Editing a nanobody against 7,8-dihydroneopterin aldolase

The target was 7,8-dihydroneopterin aldolase from a Vulcanimicrobiota bacterium.

Target sequence: MDRITLRGVRAYGRHGYAAAERERRQVFAIDLSAEIDLRGAASSDDLSQTMDYASLHARLVHVVASTSYALLERLAADLLDAVFDDRRVVSAELTLSKPGILDGATPSVTLERFNPRYEAP

Starting nanobody, numbered sequentially along the chain: QVQLQESGGGLVQTGGSLRLSCKASGRNFTVRPSAWSRQAPGKQREFVASISSDGLITYYSGSVKGRFTVSRDNAKETVYLQMNDLKPEDSAVYYCAARVAEIIGGGIVKRSYWGRGTQVTVSS

Here is the predicted structure of the unmutated complex.
């Protein structure tokens, strides 16, 4: 199965278990790999046959900026939900991290899910 | 190569139950999240249920929630779909899918596999 990958997304938001963490903006890093059939786009050169990765990037950044959660897992679930708005996506793997926030160590979570809104084209 | 094989489909009366199985086979692989989908004649394939690698997290479509239960036995490389209180609108070909991690040439490759489907027919 073909994949689209978006790595190294930097997004800013107010997330963290402590209330004080949610009072200031922090940087988050996102890596995404999504399964989607690209054979139509590869043969047609038609943007409508693939994911618009610029639009996807903007949506991921928006989710981080417009929400506020205690847990990385909860934010990662919303990020995946945004990916799954494209019903052509079969599955995705998303890693969300807070670079260096634990005295140089980086906590992260990785979620891997099938798209519950998947519809075969 | 990994192969997925569904079994347990058949004809059942409205209100009845069926249990579908999906067995993975192959070499040097680990099954990760798995899912069930279905396709009725003239309709698009739709999501039914999914289950995480460790079996602890499940998702259900609204049309089956409360009636269907997905589970897994990782020792047997098998995922199950228990279908209770079946209705004629549940009639479809049921497909299983799995994310699989394979060891190839010293590296790990992750990809999805789909079964060929099993027919479920619910008579009124």
């Amino acid at each position: 199965m073909d994949r689209i990958t978006l790595r190294g997304v930097r997004a800013y938001g107010r997330h963290g278990y402590a209330a004080a963490e949610r009072e200031r903006r922090q940087v988050f890093a996102i890596d995404l790999s999504a399964e989607i059939d690209l054979r139509g786009a590869a043969s047609s050169d038609d943007l409508s046959q693939t994911m618009d990765y610029a639009s996807l990037h903007a949506r991921l950044v928006h989710v981080v900026a417009s929400t506020s959660y205690a847990l990385l897992e909860r934010l990662a679930a919303d990020l995946l939900d945004a990916v799954f708005d494209d019903r052509r996506v079969v599955s995705a793997e998303l890693t969300l991290s807070k670079p260096g926030i634990l005295d140089g160590a980086t906590p992260s979570v990785t979620l891997e899910r099938f798209n519950p809104r998947y519809e075969a084209p | 190569q990994v192969q997925l094989q569904e079994s347990g489909g058949g004809l059942v009366q409205t209100g009845g139950s069926l249990r579908l199985s999906c067995k993975a086979s192959g070499r040097n692989f680990t099954v990760r999240p798995s899912a069930w989908s279905r396709q009725a004649p003239g309709k698009q394939r739709e999501f039914v249920a999914s289950i995480s690698s460790d079996g602890l997290i499940t998702y259900y479509s609204g049309s089956v929630k409360g009636r269907f239960t997905v589970s897994r036995d990782n020792a047997k490389e098998t995922v199950y779909l228990q279908m209770n209180d079946l209705k004629p609108e549940d009639s479809a070909v049921y497909y299983c899918a799995a994310r699989v991690a394979e060891i190839i040439g010293g590296g790990i490759v992750k990809r999805s596999y789909w079964g060929r489907g099993t027919q479920v027919t619910v008579s009124s």

Nothing was measured in a lab, so every structure and effect below is a computed prediction.

Step 1. R32K and R99K changed two arginines in the starting design, the first reference. Both formed salt bridges with target Glu112, and binder Arg99 also reached target Glu35 and Phe114. The model said the edits weakened the interface, so they were dropped. No reliable pose emerged. Lysine keeps the charge, which suggests that arginine's reach or forked hydrogen-bonding tip mattered at one or both sites.

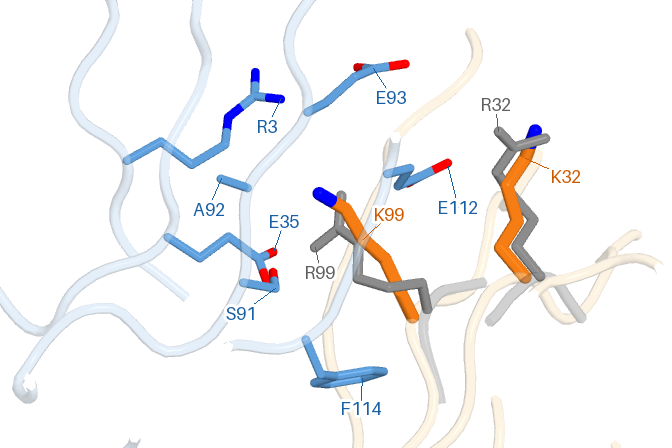
R32K and R99K near target Glu35, Glu112 and Phe114, with old side chains gray, new ones orange and target residues blue. In every panel, a dashed line is a polar contact in that particular model; the text goes by what most predictions agree on, which may be fewer bonds.

Step 2. A35M and I57P replaced CDR1 Ala35, which lay against target Phe114, and CDR2 Ile57, which grazed target Arg113. The variant showed far better predicted binding and became the reference. Met35 reached target Tyr118 as well as Phe114, while Pro57 settled against Arg113. A flexible, nonpolar methionine plausibly filled space beside the aromatic rings, though either edit could have driven the gain.

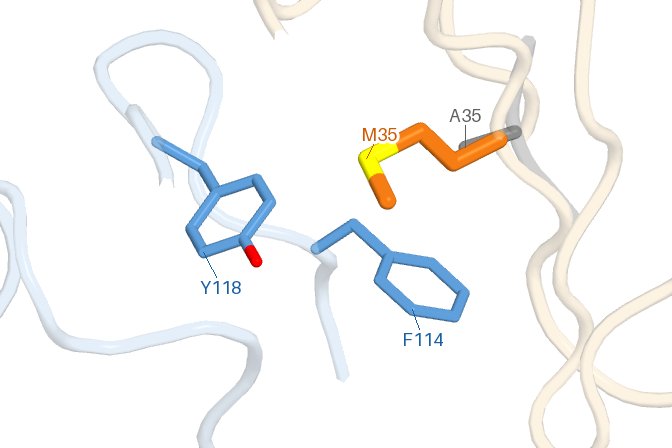
A35M beside target Phe114 and Tyr118.

Step 3. Y59F and S112T altered CDR2 Tyr59, resting on target Pro116, and CDR3 Ser112, hydrogen-bonded to target Glu35. Introduced into the reference, they produced a predicted gain in binding and were kept. Phe59 touched both Arg113 and Pro116 of the target. Thr112 retained the hydrogen bond and added contact with target Phe114, so tighter nonpolar packing may have helped.

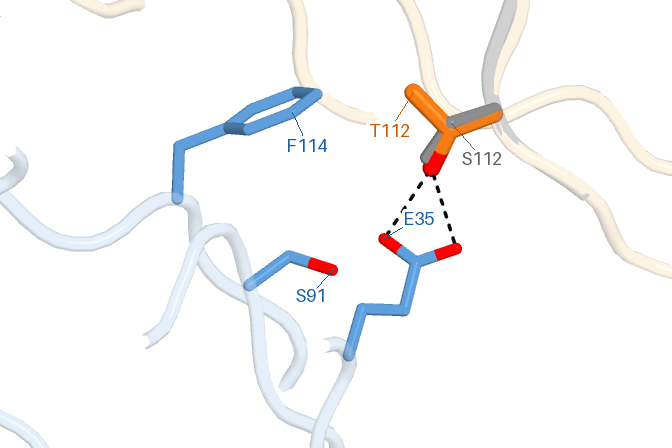
S112T near target Glu35, Ser91 and Phe114.

Step 4. M35W and A98Y enlarged binder Met35, which contacted target Phe114 and Tyr118, and CDR3 Ala98, which only brushed Phe114. Predicted affinity went sharply down, and the reference stood. The model could not place this variant with confidence. One or both rings probably crowded the interface or the nanobody's own fold.

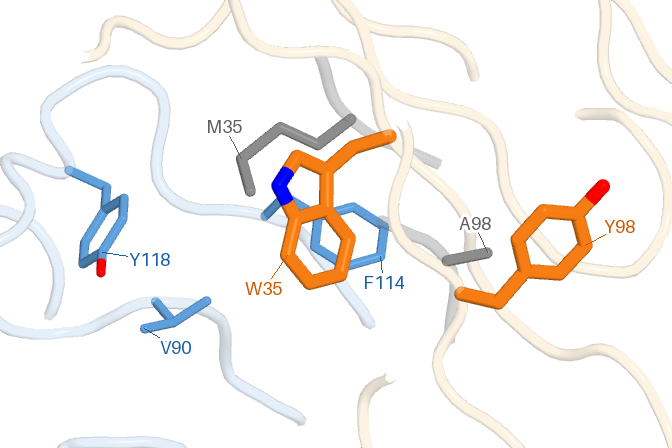
M35W and A98Y near target Val90, Phe114 and Tyr118.

Step 5. M35A and F59Y restored two starting residues in place of binder Met35, on target Phe114 and Tyr118, and Phe59, on target Arg113 and Pro116. The model said this weakened the interface, and neither edit was retained. Ala35 lost Tyr118, while Tyr59 gained a hydrogen bond to Arg113 but lost Pro116. The new bond apparently did not repay the lost packing.

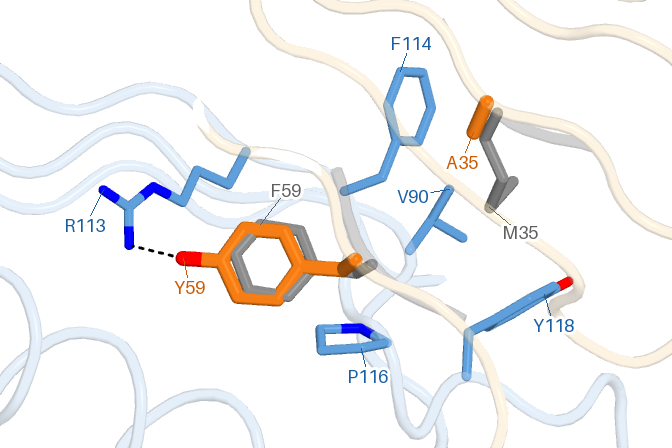
M35A and F59Y near target Arg113, Phe114, Pro116 and Tyr118.

Step 6. P57L and F59H changed CDR2 Pro57, now only skimming target Arg113, and Phe59, which lay on target Arg113 and Pro116. The variant showed essentially unchanged predicted binding, so the reference stayed. Leu57 packed against Arg113, His59 kept only Pro116, and binder Arg32 lost its packing on target Glu112. The gains and losses may have cancelled.

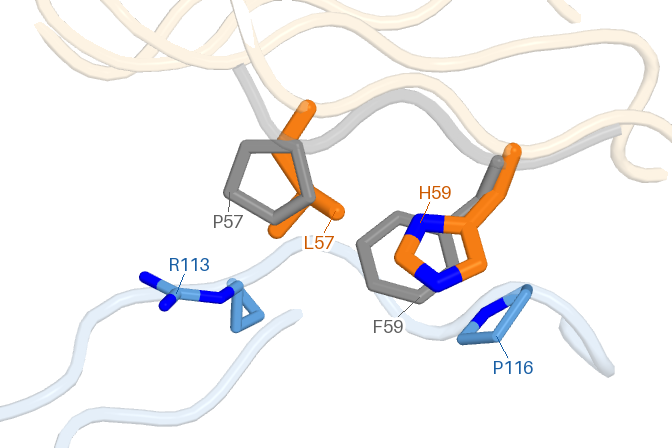
P57L and F59H beside target Arg113 and Pro116.

Step 7. S34G and R99E replaced CDR1 Ser34, in marginal contact with target Phe114, and CDR3 Arg99, which bridged target Glu35 and Glu112. Applied to the reference, they produced a large predicted loss in binding and were discarded. There was no dependable pose. A glutamate facing two glutamates would likely be repelled, although glycine may also have loosened CDR1.

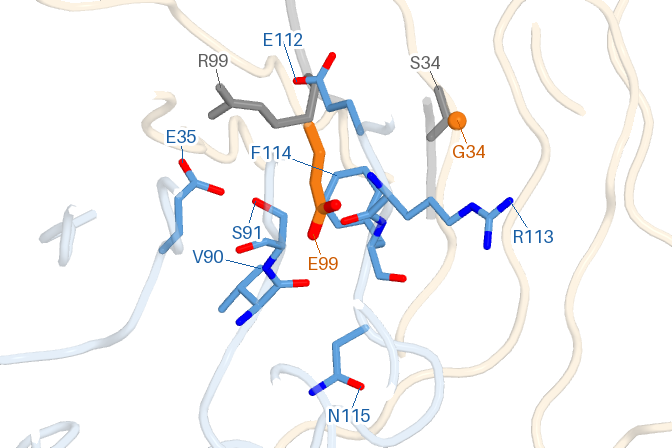
S34G and R99E laid onto the earlier design's pose, near target Glu35, Glu112 and Phe114.

Step 8. P33R and R99S changed CDR1 Pro33, which sat on target Glu112 and Phe114, and binder Arg99 with its two salt bridges. Predicted affinity fell steeply, leaving the reference in place. Arg33 hydrogen-bonded to the backbone of target Glu112 and added contact with target Arg113. Ser99 hydrogen-bonded to Glu112 and still touched Phe114, but both salt bridges were gone. An arginine at 33 seemed unable to replace them.

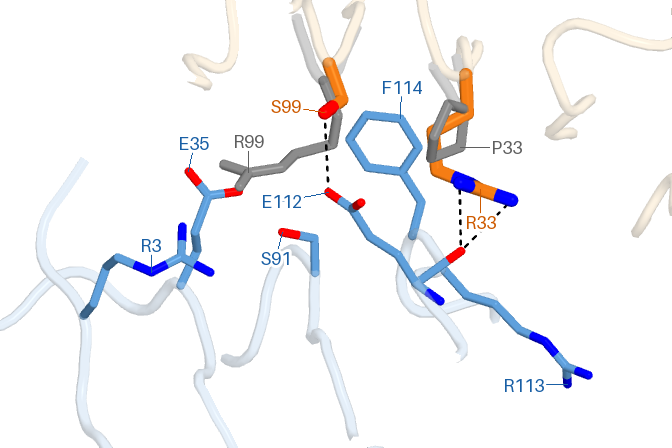
P33R and R99S near target Glu35, Glu112, Arg113 and Phe114.

Step 9. P57W and A98V enlarged binder Pro57 and Ala98, which lightly touched target Arg113 and Phe114, respectively. The model said the interface weakened, and the pair was dropped. Both new side chains remained marginal contacts, and framework Gln44 lost its packing on target Glu119. The extra bulk may have shifted the pose, but the contacts gave no clear explanation.

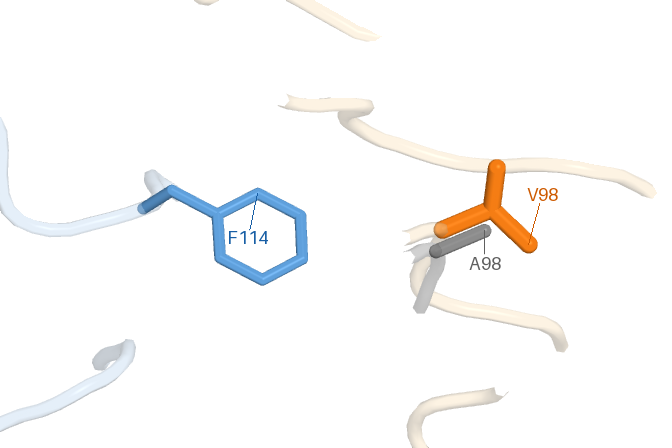
A98V beside target Phe114.

Step 10. P33M and A97W replaced binder Pro33, on target Glu112 and Phe114, and CDR3 Ala97, on Phe114 alone. The variant showed better predicted binding and became the reference. Met33 added target Arg113, and Trp97 spread across target Met1, Val90 and Phe114. Framework Arg45 gained a hydrogen bond to target Tyr118, though binder Arg32 and Arg99 lost packing on Glu112 and binder Glu46 neared the like-charged target Glu119. Broader hydrophobic coverage probably outweighed those costs, with neither edit tested alone.

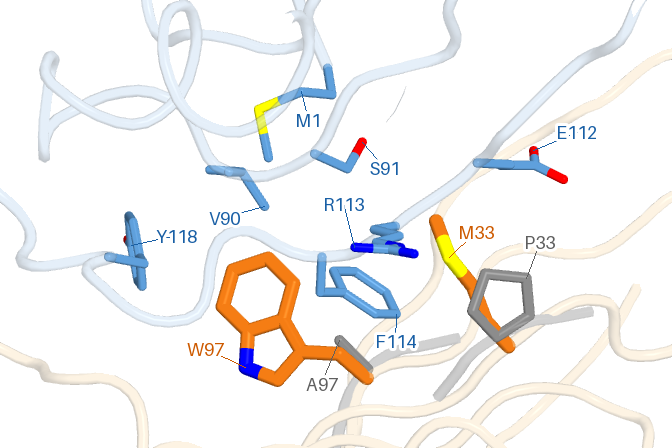
P33M and A97W near target Met1, Val90, Glu112, Arg113 and Phe114.

Step 11. A101S and I103R changed CDR3 Ala101 and Ile103, neither in lasting contact with the target. Introduced into the reference, they produced no net change in predicted binding and were not kept. The new residues also stayed off the target, so their added polarity presumably met only solvent.

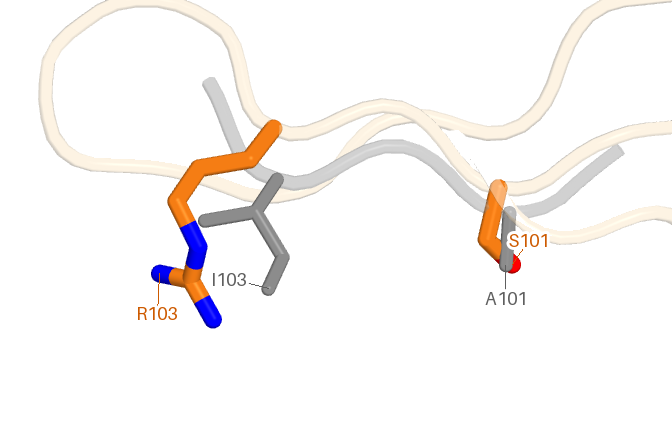
A101S and I103R, with no target residue close enough to draw.

Step 12. I103R was paired with V109I, at another CDR3 position without a stable target contact. Predicted affinity was about flat, and the reference held. Neither Arg103 nor Ile109 engaged the target, so the extra carbon at 109 likely had nothing on it to pack against.

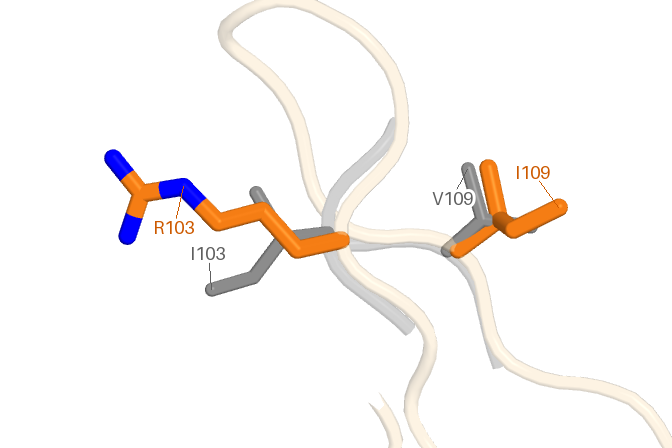
I103R and V109I, with no target residue within drawing range.

Step 13. I103R and R111Q moved a positive charge along CDR3, between two positions that made no consistent target contact. The model said the interface stayed about as strong, and the reference was unchanged. Arg103 and Gln111 both remained clear of the target, suggesting that charge mattered little there.

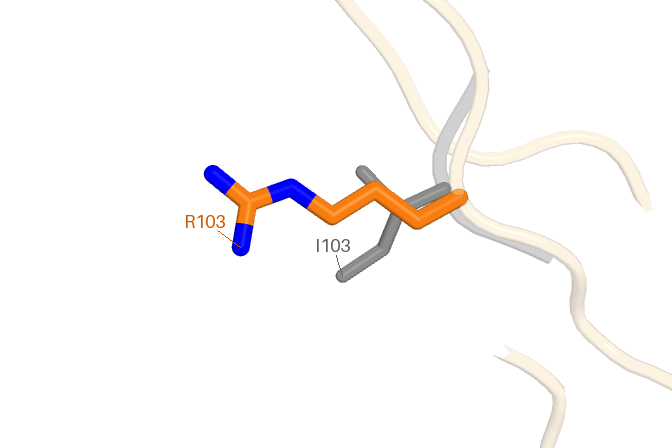
I103R, with no target residue near enough to show.

Step 14. S50A and R99L replaced CDR2 Ser50, at the fringe of target Phe114, and binder Arg99, which lay on that ring while bridging target Glu35 and Glu112. The variant showed far poorer predicted binding and was set aside. Its placement was uncertain. Leucine could offer packing but no salt bridge, the likely problem, although S50A may have contributed.

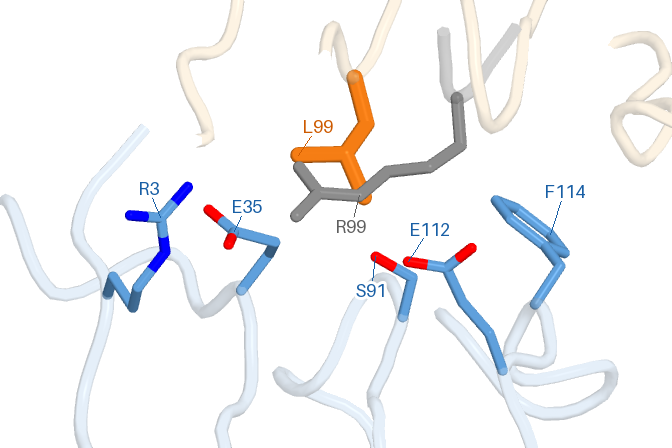
R99L near target Glu35, Glu112 and Phe114.

Step 15. M35A and F59Y were repeated on the newer reference, where binder Met35 touched target Phe114 and Phe59 touched target Arg113 and Pro116. They produced a large predicted loss in binding and were dropped. This time no trustworthy pose remained. Lost packing was again a plausible cause, but the contacts did not explain why the penalty exceeded that of step 5.

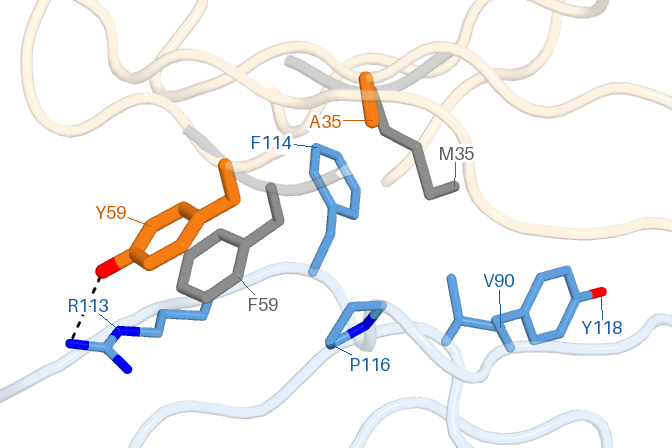
M35A and F59Y near target Arg113, Phe114, Pro116 and Tyr118.

Step 16. A98I and K110L changed CDR3 Ala98, just touching target Phe114, and Lys110, salt-bridged to target Glu93 and Glu112. Predicted affinity dropped sharply, and the reference stood. The model found no convincing pose. Leucine could not pair with the glutamates, and isoleucine may have been too bulky at 98, so either edit could have been responsible.

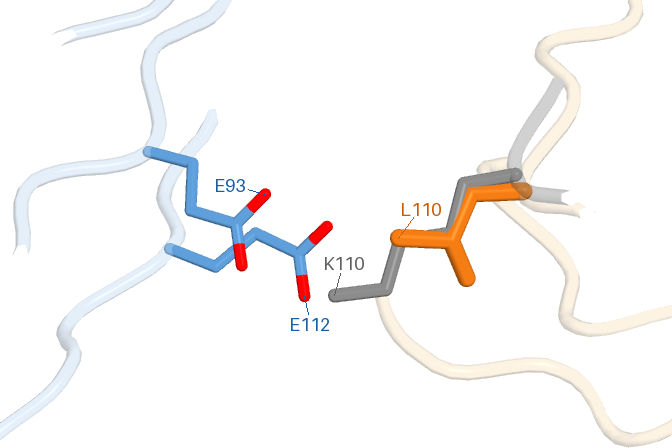
K110L laid onto the earlier design's pose, beside target Glu93 and Glu112.

The best design came from step 10 and carried P33M, A35M, I57P, Y59F, A97W and S112T. It had a confidently modelled interface and far better predicted binding than the start.

Final sequence: QVQLQESGGGLVQTGGSLRLSCKASGRNFTVRMSMWSRQAPGKQREFVASISSDGLPTFYSGSVKGRFTVSRDNAKETVYLQMNDLKPEDSAVYYCWARVAEIIGGGIVKRTYWGRGTQVTVSS

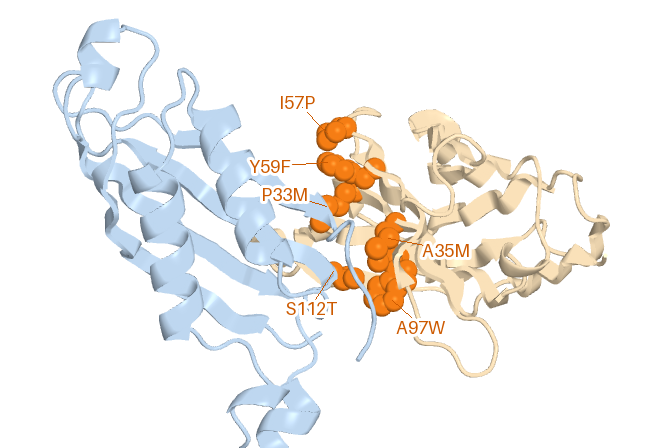
The whole final complex, with the target pale blue, the binder pale orange and side chains that differ from the start as orange spheres.

Against this target, the predictions favored nonpolar packing around its Phe114, supplied by binder Met33, Met35, Trp97 and Thr112, with the tryptophan extending to target Met1 and Val90 and the threonine's hydroxyl bonding to target Glu35. They also favored positive side chains facing target Glu35, Glu93 and Glu112, namely binder Arg32, Arg99 and Lys110. Binder Pro57 and Phe59 covered target Arg113 and Pro116, although a leucine and histidine pair did about as well. Framework Gln44, Arg45 and Phe47, never edited, held the target's tail from Asn115 to Ala120.

The predictions argued against replacing binder Arg99, even with lysine, and against enlarging binder Ala98, since every such variant fared worse. Variants with tryptophan at binder position 35 or 57, leucine at 110, or the return to Ala35 and Tyr59 also lost predicted binding. All edits came in pairs, so these preferences remain inferences. The edits tried at binder positions 101, 103, 109 and 111 made little predicted difference.